# Design review: a minibinder against a DUF1797 family protein

The target is a DUF1797 family protein from Limosilactobacillus, or possibly one domain of it.

Target sequence: MIREKGMSLAEQSELVKIVKRLEAMQDDRSRNRQSRTFTMFGVAVCDVTYLHDEGIFILVQLDNSERYRFDKLDLAAIEIYRCLYDFQESF

Starting minibinder: SKEIERELAKLTIPELARLARAYHDRLAVQFATLRRIGREKGVRSPAFQNLVPIILAGLVMYTRTRKVLRRAQRAAAAQ

Modelled complex:
């Protein structure tokens, strides 16, 4: 693991991956409901669902079953990152 | 770091909630800006690359503030 005072390339790419995945969910109109699971170390951390008819993301944090609703991609991305960061910090 | 969490733990639940909302609101604007720069100049542009670490630092602070807030809320509920 490479860690300096600045952020690593791996941390920066995780942010971009989250955004790109959420954009792909919004762009994929093959179904009204688009769902993805975010995993870390082979473990499901949170589930995200986009409902095209309503224009909302629903995030479920799997370790405590807390549920969040967002009408903007940017808000969903923030909360997904928090879930993954909290999970990583638990080790 | 533990130092940051110790300083956050000195705050009341309303103060922690206000701070978390402030970080969240700033992050929402910064994410929108980052996505716009990505579309206009590309993800490898200096403007994009310079903004990423700023957003990541804010995400860390948001996450730690939320953690301390949740811990305080659980402690209050257990009284």
């Amino acid at each position: 693991m490479i860690r300096e005072k600045g952020m690593s390339l791996a941390e920066q790419s995780e942010l971009v991956k989250i955004v790109k995945r959420l954009e792909a969910m919004q762009d994929d109109r093959s179904r009204n409901r688009q769902s993805r699971t975010f995993t870390m170390f082979g473990v499901a951390v949170c589930d995200v669902t986009y409902l095209h008819d309503e224009g909302i993301f629903i995030l479920v944090q799997l370790d405590n079953s807390e549920r969040y609703r967002f009408d903007k991609l940017d808000l969903a991305a923030i909360e997904i990152y928090r879930c993954l960061y909290d999970f990583q910090e638990s080790f | 770091s533990k130092e940051i969490e110790r300083e956050l733990a000195k705050l009341t639940i309303p103060e922690l909630a206000r701070l978390a909302r402030a970080y969240h609101d700033r992050l929402a604007v910064q994410f929108a800006t980052l996505r716009r720069i990505g579309r206009e100049k590309g993800v490898r542009s200096p403007a994009f690359q310079n903004l990423v670490p700023i957003i990541l630092a804010g995400l860390v602070m948001y996450t730690r503030t939320r953690k301390v807030l949740r811990r305080a809320q659980r402690a209050a509920a257990a009284q």

All structures and binding effects described here come from computation, not from experiment.

## Round 1: Q49M

Q49M is predicted to be neutral, and the starting design remains the incumbent. Glutamine and methionine alike only graze target Gln12 from this position on binder helix 3, so the added hydrophobicity probably has little to act on.

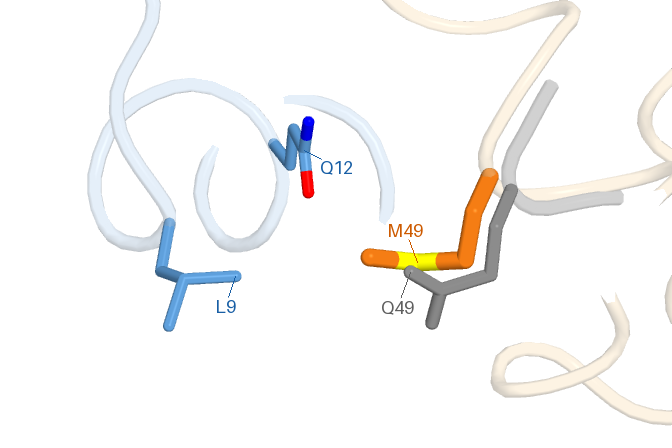
Q49M beside target Leu9 and Gln12, with the old side chain in gray, the new one in orange and target residues in blue. Dashes in these pictures mark polar contacts in a single prediction; only those that persist from model to model count as bonds in the text.

## Round 2: G38K

G38K outperforms the start in silico by a wide margin and becomes the incumbent. The glycine on binder helix 2 makes no lasting contact, whereas lysine lies against target Lys20 and forms a salt bridge with target Glu23. Reaching that acid with a long, positive side chain plausibly accounts for the gain.

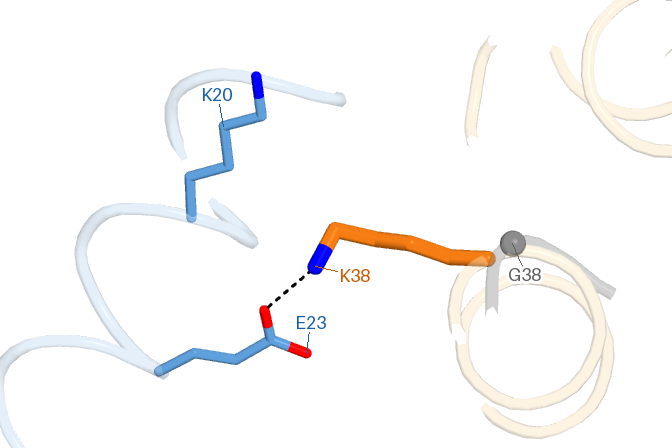
G38K with target Lys20 and Glu23.

## Round 3: V52Y

The predicted effect of V52Y is strongly negative, and the mutation is dropped. The valine on binder helix 3 rests against target Leu15. With tyrosine, the complex cannot be modelled reliably, so there are no new contacts to interpret; the ring may simply be too large for the space.

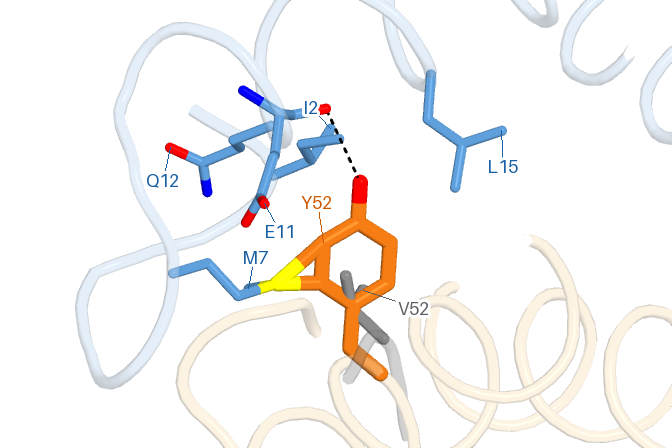
V52Y with target Met7, Glu11, Gln12 and Leu15.

## Round 4: V60E

V60E ranks level with the incumbent and is not kept. On binder helix 3, a nonpolar contact with target Tyr85 becomes a hydrogen bond, and binder Arg64 gains a salt bridge to target Glu89. These polar interactions may only repay the cost of shielding a charge from water.

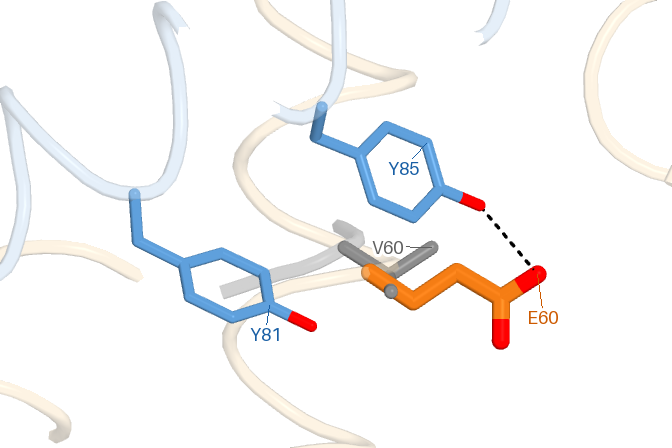
V60E near target Tyr81 and Tyr85.

## Round 5: L56E

L56E is predicted to be beneficial and is carried forward. The leucine on binder helix 3 touches target Tyr81; glutamate instead hydrogen-bonds to target Ser13 and lies along Leu15. Binder Arg44 gains a salt bridge to target Glu11, and binder Phe48 and Gln49 meet target Ala10, although some packing elsewhere is lost. The benefit may come from this wider rearrangement as well as the hydrogen bond.

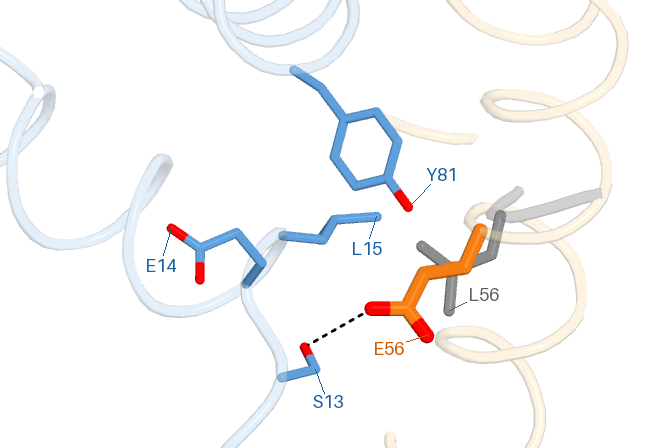
L56E among target Ser13, Glu14, Leu15 and Tyr81.

## Round 6: K38A/R66H

The double mutation K38A/R66H ranks lower, so the incumbent stands. Alanine on binder helix 2 gives up the salt bridge to target Glu23. Histidine on helix 3 stays against target Arg82 but loses the arginine's bridge to target Glu79. Either loss could matter, and this round cannot separate them.

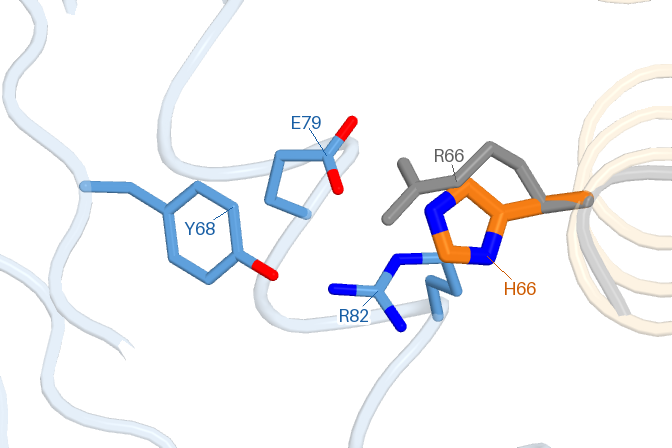
R66H with target Tyr68, Glu79 and Arg82.

## Round 7: F31R

F31R underperforms severely in silico and is discarded. From binder helix 2, Phe31 sits among target Leu15, Val19, Asp74, Ala77 and Ile78, a largely hydrophobic patch. The arginine variant has no dependable docked structure, probably because burying a charge there is costly even with an aspartate nearby.

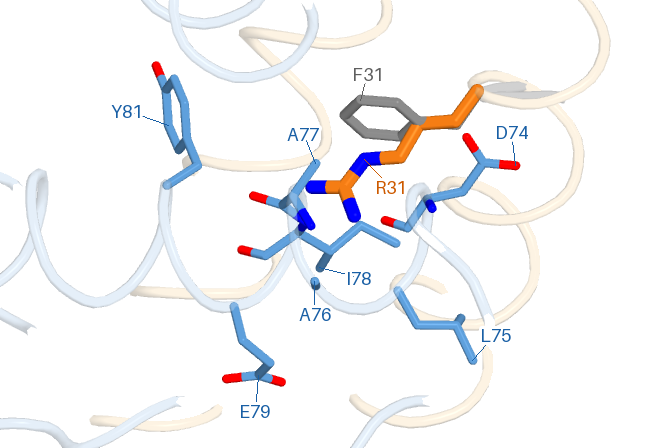
F31R overlaid on the earlier design's pose, with target residues including Asp74, Ala77 and Ile78.

## Round 8: R64L

R64L has no clear predicted effect, and the arginine stays. Its hydrogen bond from binder helix 3 to target Tyr85 gives way to nonpolar contact with the same residue. As at binder position 60, this tyrosine seems to accept either kind of partner.

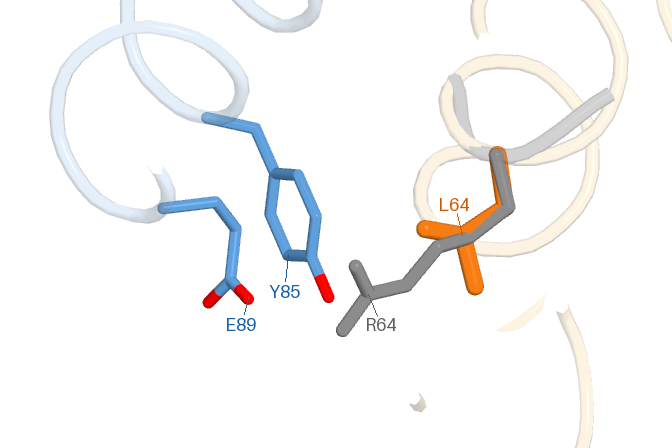
R64L beside target Tyr85 and Glu89.

## Round 9: K38N/R44Y

K38N/R44Y is predicted to be deleterious, and neither mutation is kept. The shorter, uncharged Asn38 on the binder loses the salt bridge to target Glu23. In the binder's loop, Arg44 pairs with target Glu11 and hydrogen-bonds to the backbone of target Gly6; tyrosine instead touches target Ser8 and Glu11, hydrogen-bonding to the latter. Lost charge pairing is a likely cause, but each mutation's share is unknown.

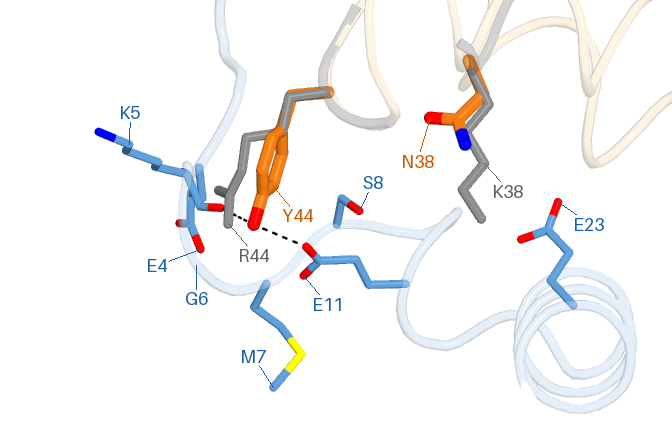
K38N/R44Y with target Gly6, Ser8, Glu11 and Glu23.

## Round 10: Y62N

Y62N ranks far lower than the incumbent and is rejected. The tyrosine on binder helix 3 lies across target Ile78 and Arg82 and hydrogen-bonds to Glu79, while asparagine scarcely reaches Ile78. Binder Arg70 also loses its salt bridge to target Glu66 and approaches the like-charged target Arg82. A small polar group apparently cannot replace the ring's surface and reach.

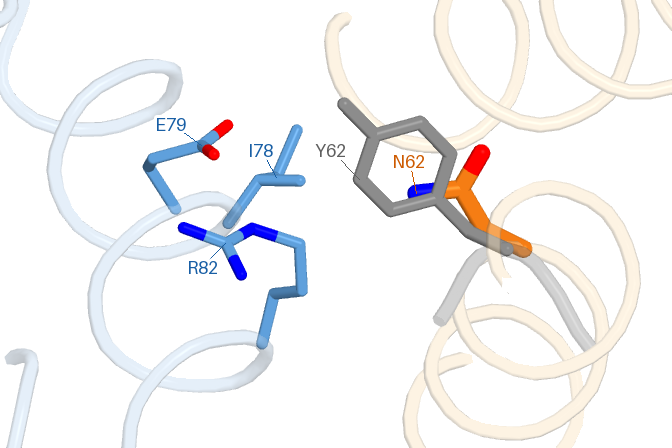
Y62N facing target Ile78, Glu79 and Arg82.

## Round 11: L27A

The predicted effect of L27A is positive, making this variant the incumbent. On binder helix 2, alanine retains little of leucine's contact with target Ile78, which does not itself explain a gain. Elsewhere, binder Glu56 adds a hydrogen bond to the backbone of target Leu15 and contact with Tyr81, and binder Tyr62 settles against target Glu79 as binder Arg66 loses its bridge to that acid. The smaller residue may let the helices seat more favorably.

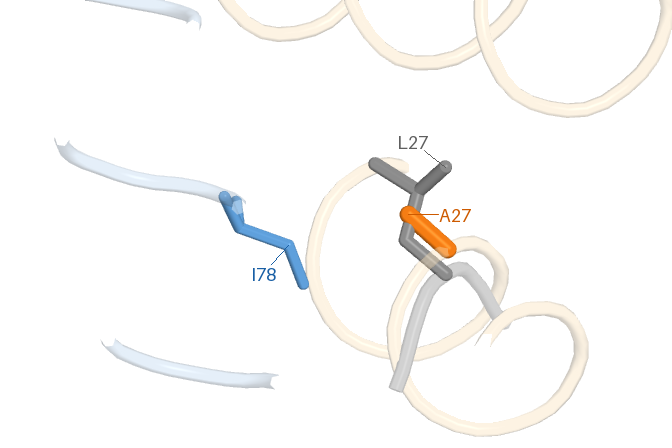
L27A next to target Ile78.

## Round 12: R66D

R66D underperforms in silico and is set aside. In the incumbent, binder Arg66 forms a salt bridge with target Glu66 and a hydrogen bond with target Tyr68. Aspartate loses both and, while still touching target Arg82, sits close to target Asp86. Repulsion between the acids may contribute, as may the approach of binder Arg70 to target Arg82.

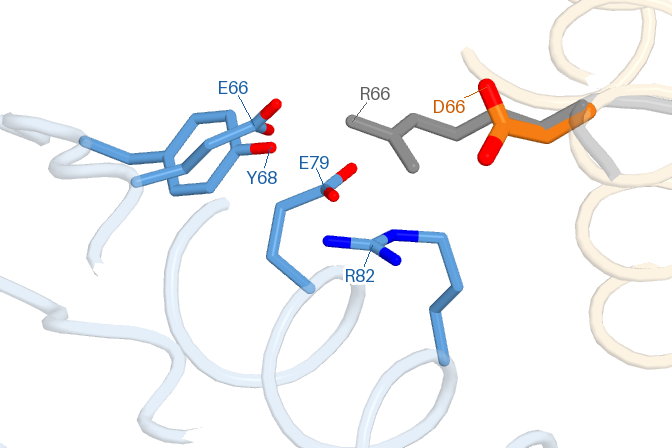
R66D with target Glu66, Tyr68, Glu79 and Arg82.

## Round 13: F31I/N50D

F31I/N50D ranks higher, and both mutations pass into the incumbent. Binder Ile31 keeps the phenylalanine's contacts with target Leu15 and Asp74 and trades Val19 and Ala77 for Ile78. Binder Arg35 now reaches target Val19 and pairs with Glu23, and an unfavorable approach between binder Glu5 and target Glu89 disappears. Position 50 on binder helix 3 stays off the target with either residue. The contacts point toward Ile31, but an effect of the added negative charge cannot be excluded.

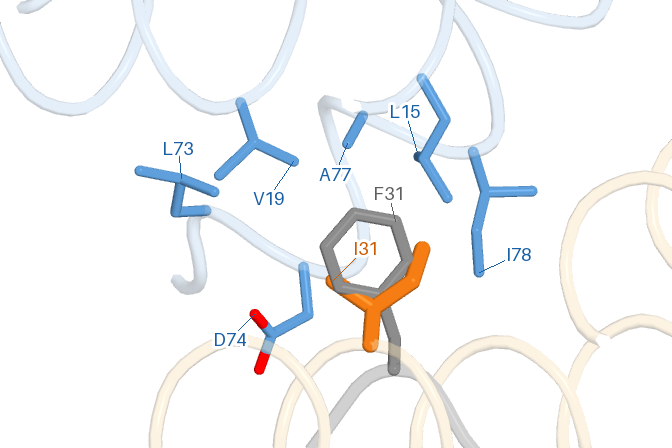
F31I among target Leu15, Val19, Asp74, Ala77 and Ile78.

## Round 14: A28V

A28V is predicted to be neutral and is not adopted. The alanine on binder helix 2 skims target Asp74, Leu75 and Ile78, and valine makes firmer contact with Ile78. Other binder residues already cover that side chain, perhaps leaving little to gain.

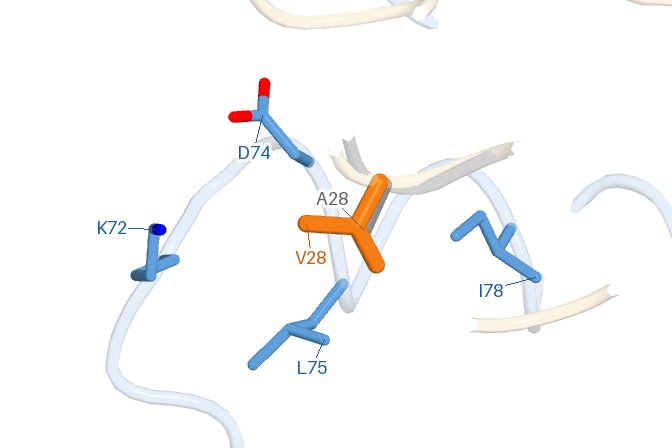
A28V near target Asp74, Leu75 and Ile78.

## Round 15: H24V

With H24V the ranking hardly moves, and the incumbent is retained. Both side chains meet target Ile78 from binder helix 2, suggesting that this contact does not require histidine's polar ring. Binder Arg66 regains its salt bridge to target Glu79 without evident benefit.

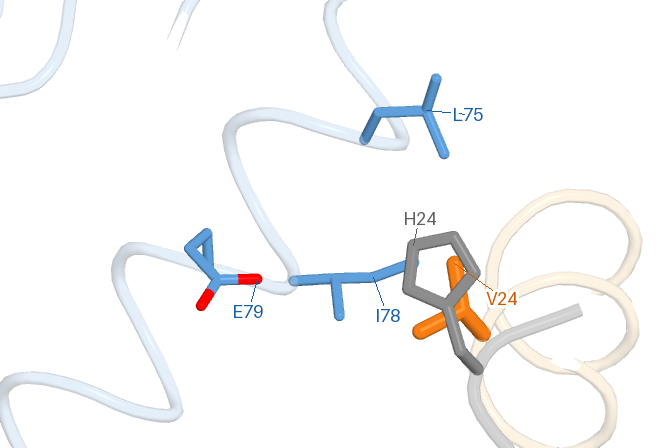
H24V with target Leu75, Ile78 and Glu79.

## Round 16: R66G

R66G performs on a par with the incumbent in silico and is not carried forward. Glycine removes the hydrogen bond to target Tyr68 and the contact with target Arg82, along with the like-charge pairing that contact entails. Binder Arg70 switches its salt bridge from target Glu66 to Asp86 and moves near Arg82. The losses and compensations may roughly cancel.

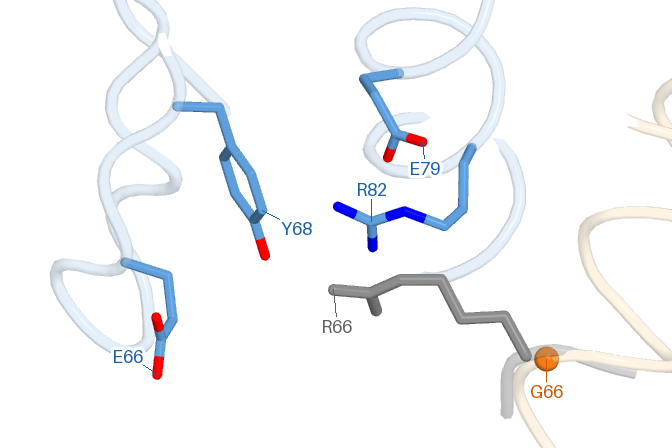
R66G beside target Glu66, Tyr68, Glu79 and Arg82.

## Round 17: R66H

On its own, R66H is predicted to be neutral, so arginine remains. Histidine keeps the contact with target Arg82 and sheds both the nearby like charge and the hydrogen bond to target Tyr68. This suggests that K38A drives the drop in round 6, although binder Arg66 in that background has a salt bridge to target Glu79 that it lacks here.

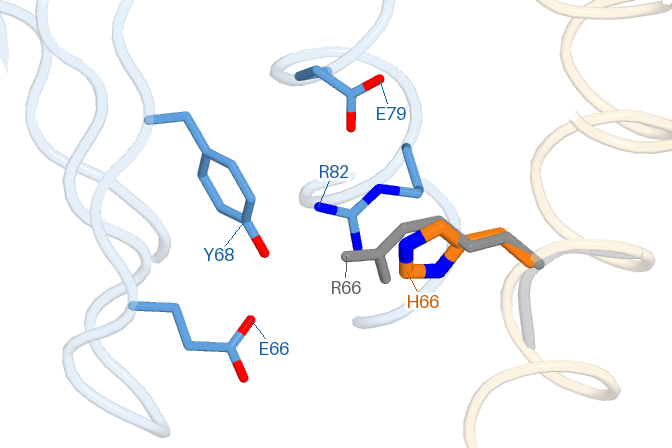
R66H near target Glu66, Tyr68, Glu79 and Arg82.

## Round 18: T63Y

T63Y ranks alongside the incumbent, which stays in place. The threonine on binder helix 3 touches target Arg82 and Tyr85. Tyrosine preserves those contacts, extends to target Asp86 and Glu89, and hydrogen-bonds to Asp86. The contacts do not explain why the larger footprint brings no advantage.

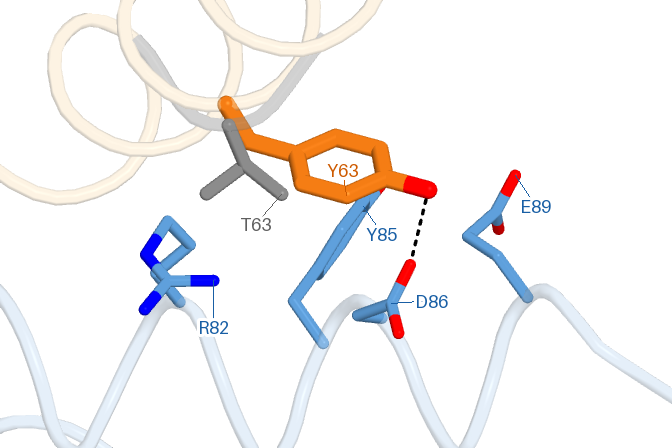
T63Y with target Arg82, Tyr85, Asp86 and Glu89.

## Round 19: V43K

The predicted effect of V43K is negligible, and valine is kept. Either residue leans on target Glu11 from the binder's loop. Lysine forms no salt bridge with it and comes near target Lys20, so any attraction may be offset by repulsion.

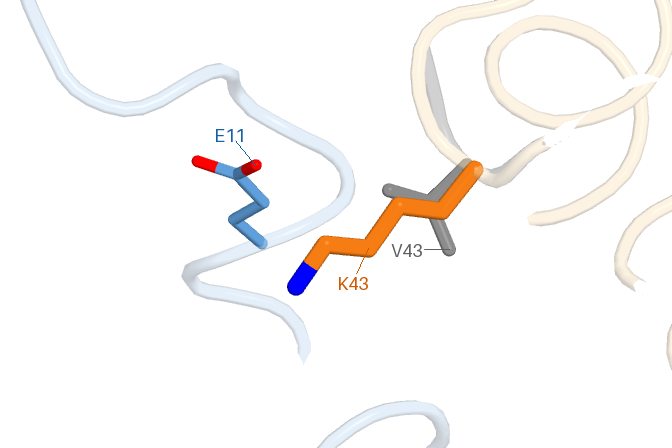
V43K next to target Glu11.

## The final design and what the target favors

The best design carries L27A/F31I/G38K/N50D/L56E. It ranks far higher than the start, and its interface is modelled with confidence.

Final sequence: SKEIERELAKLTIPELARLARAYHDRAAVQIATLRRIKREKGVRSPAFQDLVPIIEAGLVMYTRTRKVLRRAQRAAAAQ

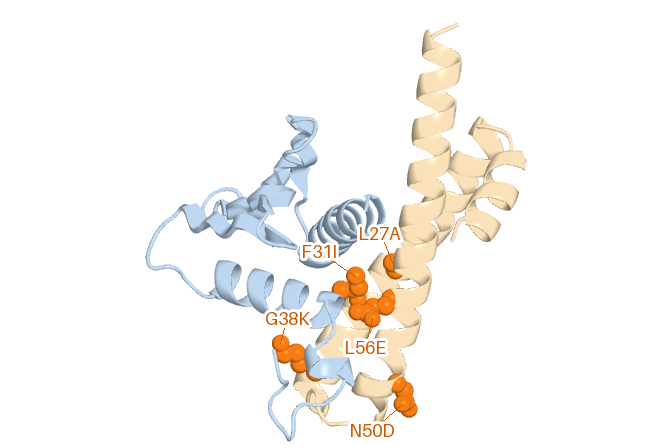
The final complex, with the target in pale blue, the binder in pale orange and the side chains that differ from the start as orange spheres.

The predictions favor a hydrophobic center over target Leu15, Ile78 and Tyr81, supplied by binder Ile31, Ile55 and Leu59. Binder position 31 suits isoleucine or phenylalanine, and compact residues do better at positions 27 and 52, where alanine outranks leucine and valine outranks tyrosine. Binder Tyr62 is worth preserving for its ring against target Ile78 and its hydrogen bond to Glu79.

Around that center, the models favor matched polar groups: binder Lys38 and Arg35 toward target Glu23, and binder Glu56 toward target Ser13 and the Leu15 backbone. Binder Arg44 pairs with target Glu11, although its contribution is never isolated. Binder positions 24, 28, 43, 49, 60, 63 and 64 tolerate the substitutions tried without improving, and position 66 accepts glycine or histidine.

On the binder, the predictions argue against arginine at 31, a bulky ring at 52, a short polar residue at 62, aspartate at 66 and, less certainly, removal of the positive charge at 38.